Reshaping a minibinder for a halobacterial DUF2249 protein

The target is a DUF2249 domain-containing protein from Halobacteria: MEPSMLDRTDAPTDRPTDHLDVRSLGPPEPLQRTLERLAELPDETVLLQRNDRVPRFLFPKLDDRGYAYETLERDDDVVTAIWKP

The starting design, an 83-residue minibinder, is the first template: SEANMSPAQRKVMALIEKHMPTIERAANEPEEADEGAMMIMSFLKDKLKKNPLKSPKAKKAKRLVELFMKRKAKLEAKKAAAQ

Modelled complex:
Amino acid sequence: MEPSMLDRTDAPTDRPTDHLDVRSLGPPEPLQRTLERLAELPDETVLLQRNDRVPRFLFPKLDDRGYAYETLERDDDVVTAIWKP
Amino acid sequence: SEANMSPAQRKVMALIEKHMPTIERAANEPEEADEGAMMIMSFLKDKLKKNPLKSPKAKKAKRLVELFMKRKAKLEAKKAAAQ
Repeated sequence: MEPSMLDRTDAPTDRPTDHLDVRSLGPPEPLQRTLERLAELPDETVLLQRNDRVPRFLFPKLDDRGYAYETLERDDDVVTAIWKP
Repeated sequence: SEANMSPAQRKVMALIEKHMPTIERAANEPEEADEGAMMIMSFLKDKLKKNPLKSPKAKKAKRLVELFMKRKAKLEAKKAAAQ
């Protein structure tokens, strides 16, 4: 995951990052694994989820939990940065 | 044949086989589809577009997913017009 990707988002660039690749998983695992990881992470850590599609069902769950997020669609994947504002 | 499927195609076929009852129910009763069914149908829509499969079961699943999306869109349009 490249640092310059975060510069194209409103995500903080000076915080620790954690990575979760869900491209090998089928529903509902990508959603469940992402929420579980977020519950485990320190508030200052930015989670970078790598997916092969836009995680549409994740966004309301993130809204409910007070996360900010931004998704970048790239040629070969879709990355969502998730953080506490 | 299954022996010639890519790993991505095998994953899609496995999900179709596992969830065919859910796919059929969602297509037939789209207003009863819960969040889990919606996630499965949305996933299959994207994956079958990217990973065309020739098997009769995969073709059936594609038709049911397309039917579901059409009927769901019609239901949402009716709901919006009533507000």

All structures and binding effects here are predicted by computer rather than measured in a lab.

What does K11->R + E35->L + K47->A do to the binder? The predicted effect is negative. In the template, K11 hydrogen-bonds to the backbone of target R23, S24 and L25, while E35 and K47 form salt bridges with target K61 and D52. Leucine and alanine cannot form those bridges, which may explain the loss, but the variant cannot be placed reliably on the target.

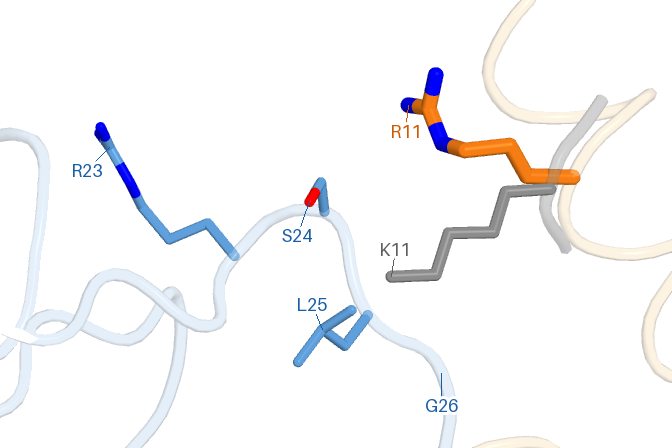
K11->R is shown with the old side chain in gray, the new one in orange, and target R23, S24, L25 and G26 in blue. The close-ups each come from a single predicted structure, whose polar contacts are dashed; some don't hold up in repeat predictions, and the text doesn't count them.

How does E35->M + S42->N + K47->N fare? Predicted binding is weaker. The same charges disappear, along with the serine that hydrogen-bonds to target R53 and rests against target F57. The modelled complex is too uncertain to show what the replacements do.

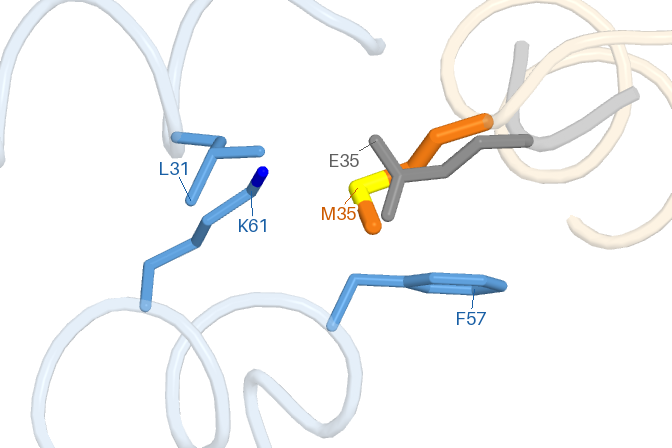
E35->M is shown beside target L31, F57 and K61.

What about K11->Y + K47->R? This variant is expected to be a much weaker binder, and it finds no convincing position on the target. Arginine preserves the charge at 47, whereas tyrosine lacks the flexible, charged tip that suits K11 to the target's loop backbone. Either substitution could be responsible.

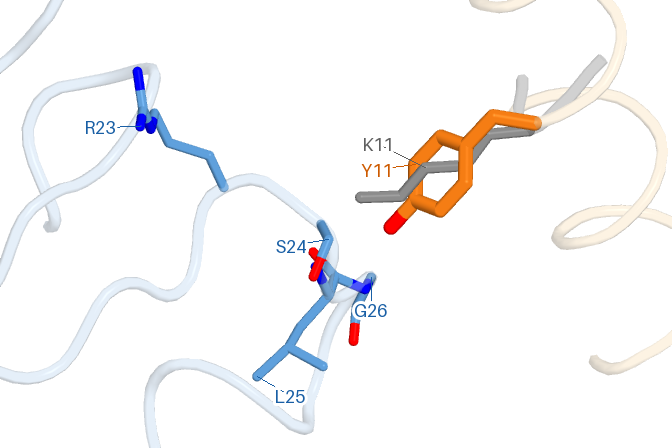
K11->Y appears alongside target R23, S24, L25 and G26.

What happens with E35->Y + S42->D? The pair is predicted to be advantageous, and it enters the template. Both sit on the binder's second helix. Position 35 trades its salt bridge for a ring that lies against target L31, F57 and K61, plus a hydrogen bond to the F57 backbone. D42 stays against F57 and turns serine's hydrogen bond with target R53 into a salt bridge. Covering a hydrophobic patch and pairing opposite charges could both help.

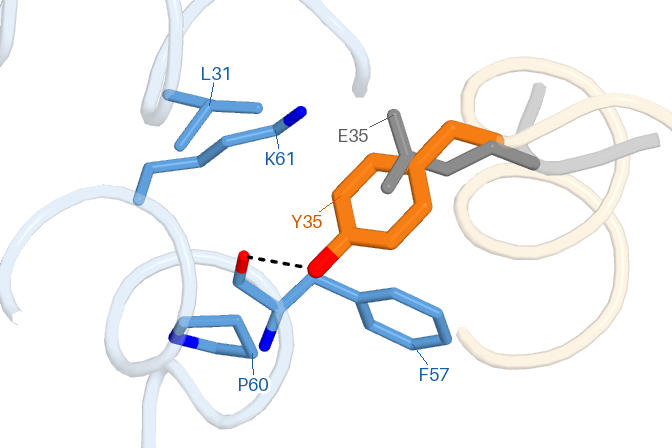
E35->Y is shown among target L31, F57, P60 and K61.

Where does M39->E + F43->Y + K57->L lead? The design is predicted to bind better, so all three substitutions carry forward. E39 touches target P27 and F57, where methionine touched P28, L31 and F57. Y43 keeps the ring contacts with target P27 and R53 and adds a hydrogen bond to target D52. Binder position 57, on the third helix, has no lasting contact before or after. Elsewhere, binder K18 gains a salt bridge with target E29, and binder H19 a hydrogen bond to the P27 backbone, so some of the benefit may be indirect.

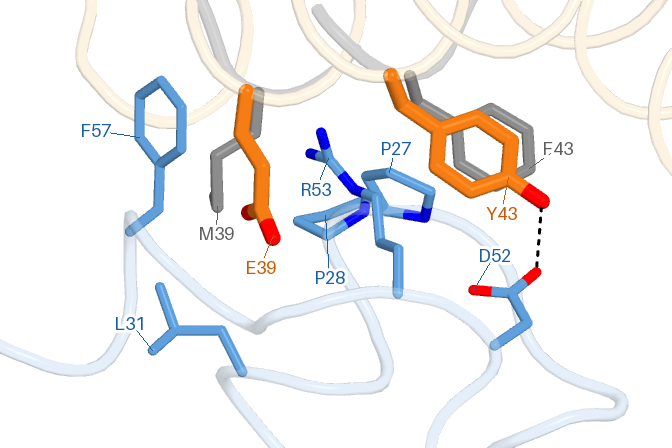
M39->E + F43->Y is shown with target P27, P28, L31, D52, R53 and F57.

How does the template respond to I40->A + Y43->W? The predicted effect is strongly negative. Both original residues lean on target P27. Alanine may leave a gap and tryptophan may crowd the loop, though there is no dependable structure to confirm either idea.

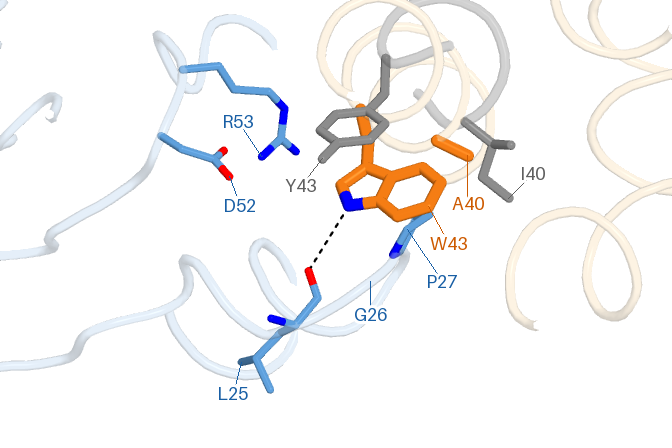
I40->A + Y43->W is shown near target G26, P27, D52 and R53.

What comes of Y35->R + E39->R? Predicted binding is much weaker, and the binder's placement becomes uncertain. The tyrosine ring is gone, and the added positive charges may be repelled by a surface that already carries target R53 and K61.

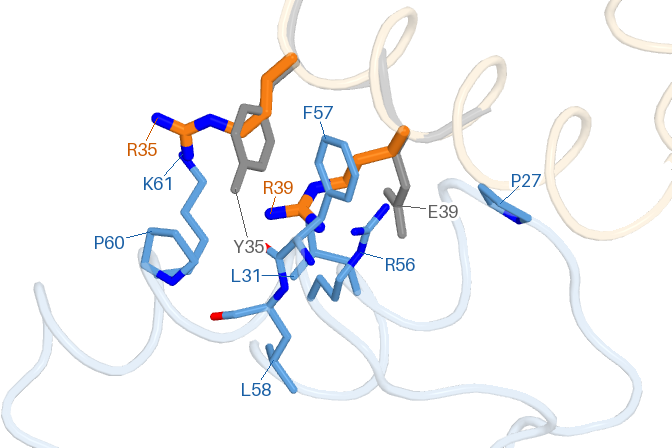
Y35->R + E39->R is laid onto the template's pose, beside target P27, L31, R56, F57 and K61.

And L15->Y + G36->S? This design is expected to be a stronger binder, and it becomes the template. On the first helix, Y15 keeps leucine's contacts with target G26 and P27 and adds a hydrogen bond to the P27 backbone, which a leucine side chain cannot offer. S36 grazes target P28, where glycine had no lasting contact. Binder Y43 now reaches G26 too, while binder K11 loses its contacts with target L25 and D52. A closer fit around G26 and P27 plausibly outweighs those losses.

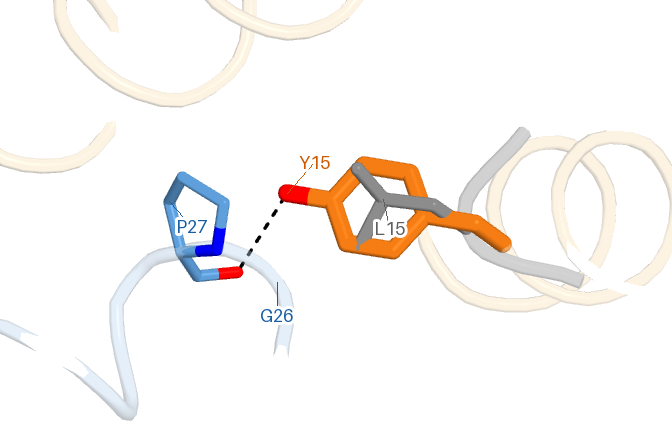
L15->Y is shown next to target G26 and P27.

What is the effect of Y15->L + H19->Y + Y35->P? The combination is predicted to be very damaging. Y19 lies against target P27 and hydrogen-bonds to its backbone, where histidine only brushed P27 and P28. However, L15 and P35 both lose steady contact with the target, and the new tyrosine apparently cannot make up for the two removed.

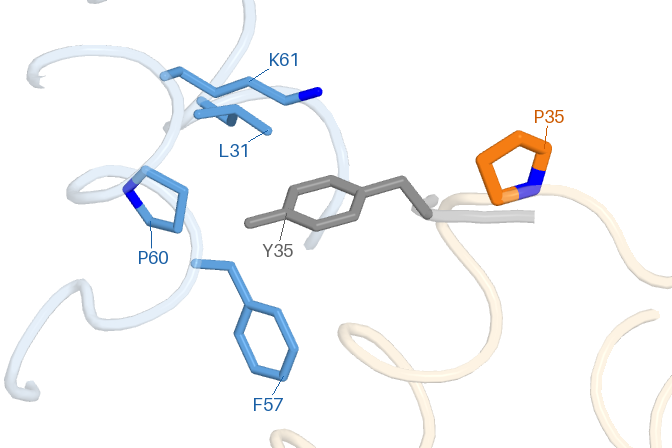
Y35->P is shown with target L31, F57, P60 and K61.

How does Y15->L + Y35->R + K47->N compare with the template? It is predicted to bind much worse. L15 stays against target G26 and P27 without the hydrogen bond. R35 loses target F57 and puts a positive charge near target K61, and N47 gives up the bridge to target D52. Binder K11 and K18 regain salt bridges with target D52 and E29, but these seem insufficient.

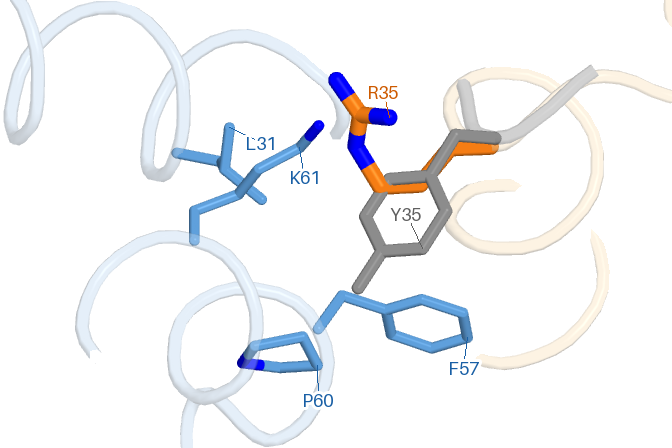
Y35->R appears beside target L31, F57, P60 and K61.

What does Y35->V + I40->W bring? The predicted effect is strongly negative. W40 touches target P27 as isoleucine did, and binder D46 gains a salt bridge with target R53. V35 has no lasting contact, probably because valine is too short to cover the patch that tyrosine spans.

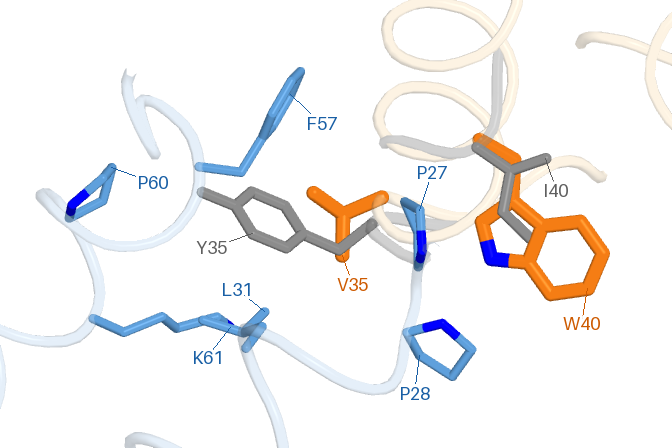
Y35->V + I40->W is shown with target P27, P28, L31, F57 and K61.

What if the substitutions are V12->A + Y15->L + Y43->L? The result is expected to be a much weaker binder, with no trustworthy bound arrangement. V12 has no steady target contact in the template, but both tyrosines lie against target G26 and P27. Losing their rings is a plausible cause, since aromatic faces pack well with glycine and proline.

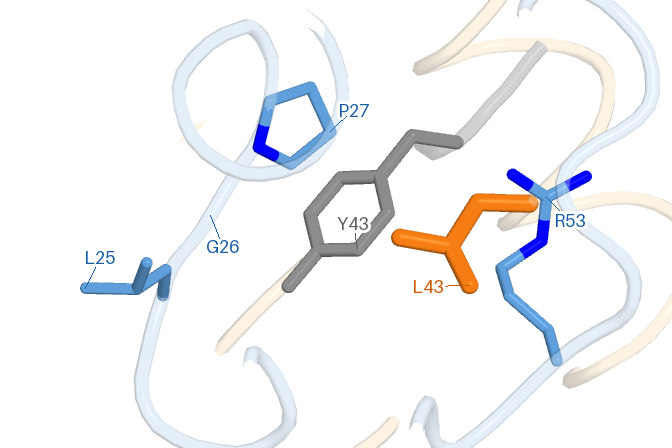
Y43->L is shown near target L25, G26, P27 and R53.

How does Y35->V + E39->Y turn out? Predicted binding is much weaker. Y39 keeps glutamate's contacts, extends to target P28 and L31, and hydrogen-bonds to the L31 backbone, while binder D46 pairs with target R53. Yet V35 retains only target F57, and binder I40 loses target P27. Extra contact at 39 does not appear to replace the ring at 35.

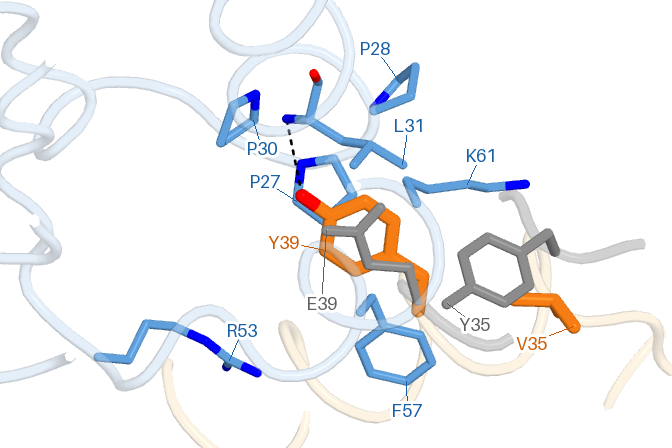
Y35->V + E39->Y is shown among target P27, P28, L31, F57 and K61.

What follows from K11->L + E39->Y + I40->F? The variant is predicted to bind worse. Y39 makes the same broad contacts, but L11 lets go of target S24, F40 only skims target P27, and binder Y35 loses target L31. The larger side chains may be disturbing the fit around them.

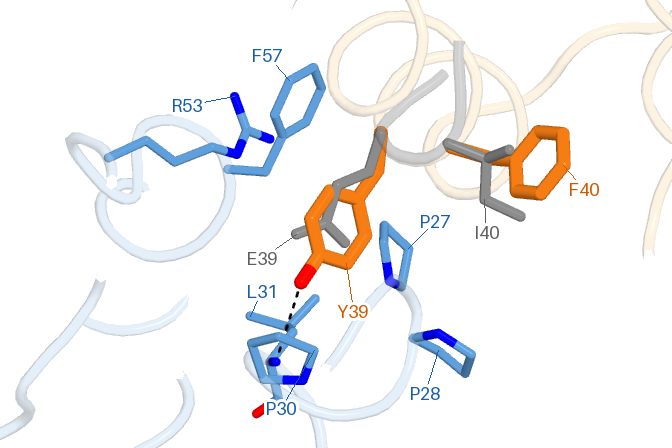
E39->Y + I40->F is shown beside target P27, P28, L31, R53 and F57.

What does Y15->L + Y35->P + I40->L do? It is predicted to be very damaging. L15 holds only target G26, P35 has no steady contact, and L40 just brushes target P27. Binder M38 loses target F57 and binder Y43 loses G26, although binder K11 recovers target L25 and D52. Proline lacks a backbone amide hydrogen, so it may also distort the second helix.

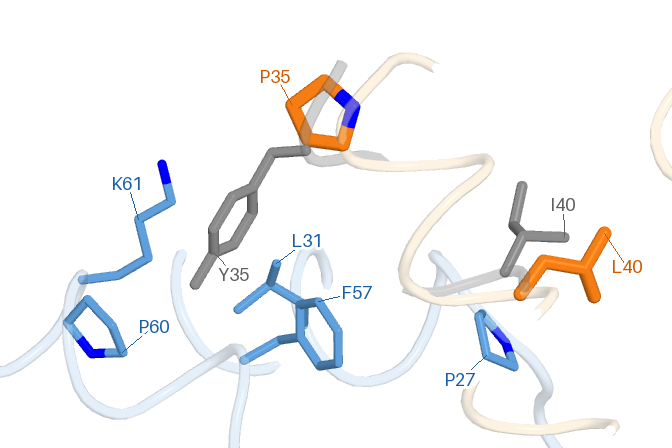
Y35->P + I40->L is shown with target P27, L31, F57, P60 and K61.

And Y15->L + Y35->P on their own? Predicted binding is weaker. L15 touches target G26 and P27 without a hydrogen bond, and P35 hardly reaches target F57. Again, binder Y43 loses G26 while binder K11 recovers its earlier contacts. The drop is smaller than when H19->Y or I40->L accompanies this pair, suggesting that each adds a cost in that setting.

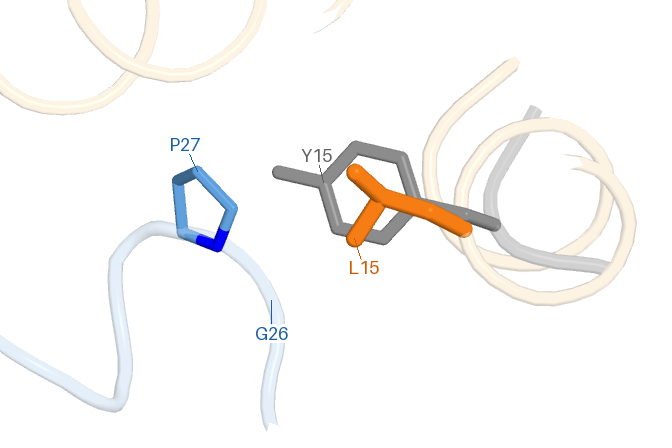
Y15->L is shown next to target G26 and P27.

The best design overall carries L15->Y + E35->Y + G36->S + M39->E + S42->D + F43->Y + K57->L and is predicted to bind much better than the starting design. Its sequence is: SEANMSPAQRKVMAYIEKHMPTIERAANEPEEADYSAMEIMDYLKDKLKKNPLKSPLAKKAKRLVELFMKRKAKLEAKKAAAQ

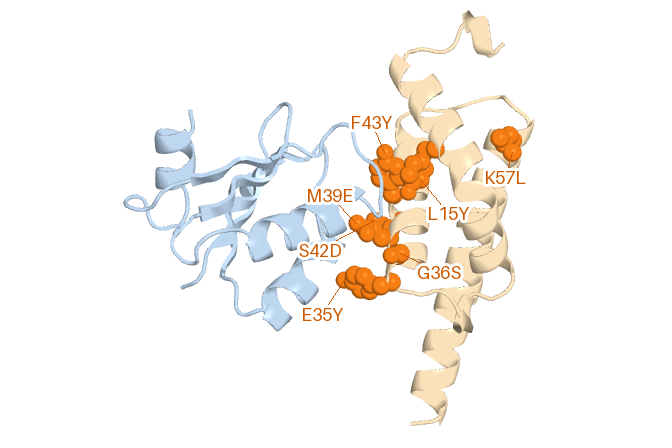
The whole final complex is shown with the target in pale blue, the binder in pale orange, and the side chains that differ from the start as orange spheres.

For this target, the predictions favor tyrosines that combine packing with backbone hydrogen bonds. Binder Y35 covers target L31, F57 and K61, and binder Y15 meets the target loop at G26 and P27. A tyrosine at 43 and an isoleucine at 40 support the hold on that loop, while binder M38 and E39 rest against F57. Around this core, the predictions favor an acid at 42 for target R53, a lysine at 47 for target D52, and a lysine at 11 to hydrogen-bond with the backbone of target S24.

The predictions disfavor designs with valine, proline or arginine at 35, leucine at 15, leucine or tryptophan at 43, arginine or tyrosine at 39, or any of the tested replacements for K11, I40 and K47. Because every trial combines substitutions, these preferences are inferences from the overall pattern. That pattern suggests keeping the tyrosine contacts intact, since new contacts elsewhere never make up for their loss in predicted binding.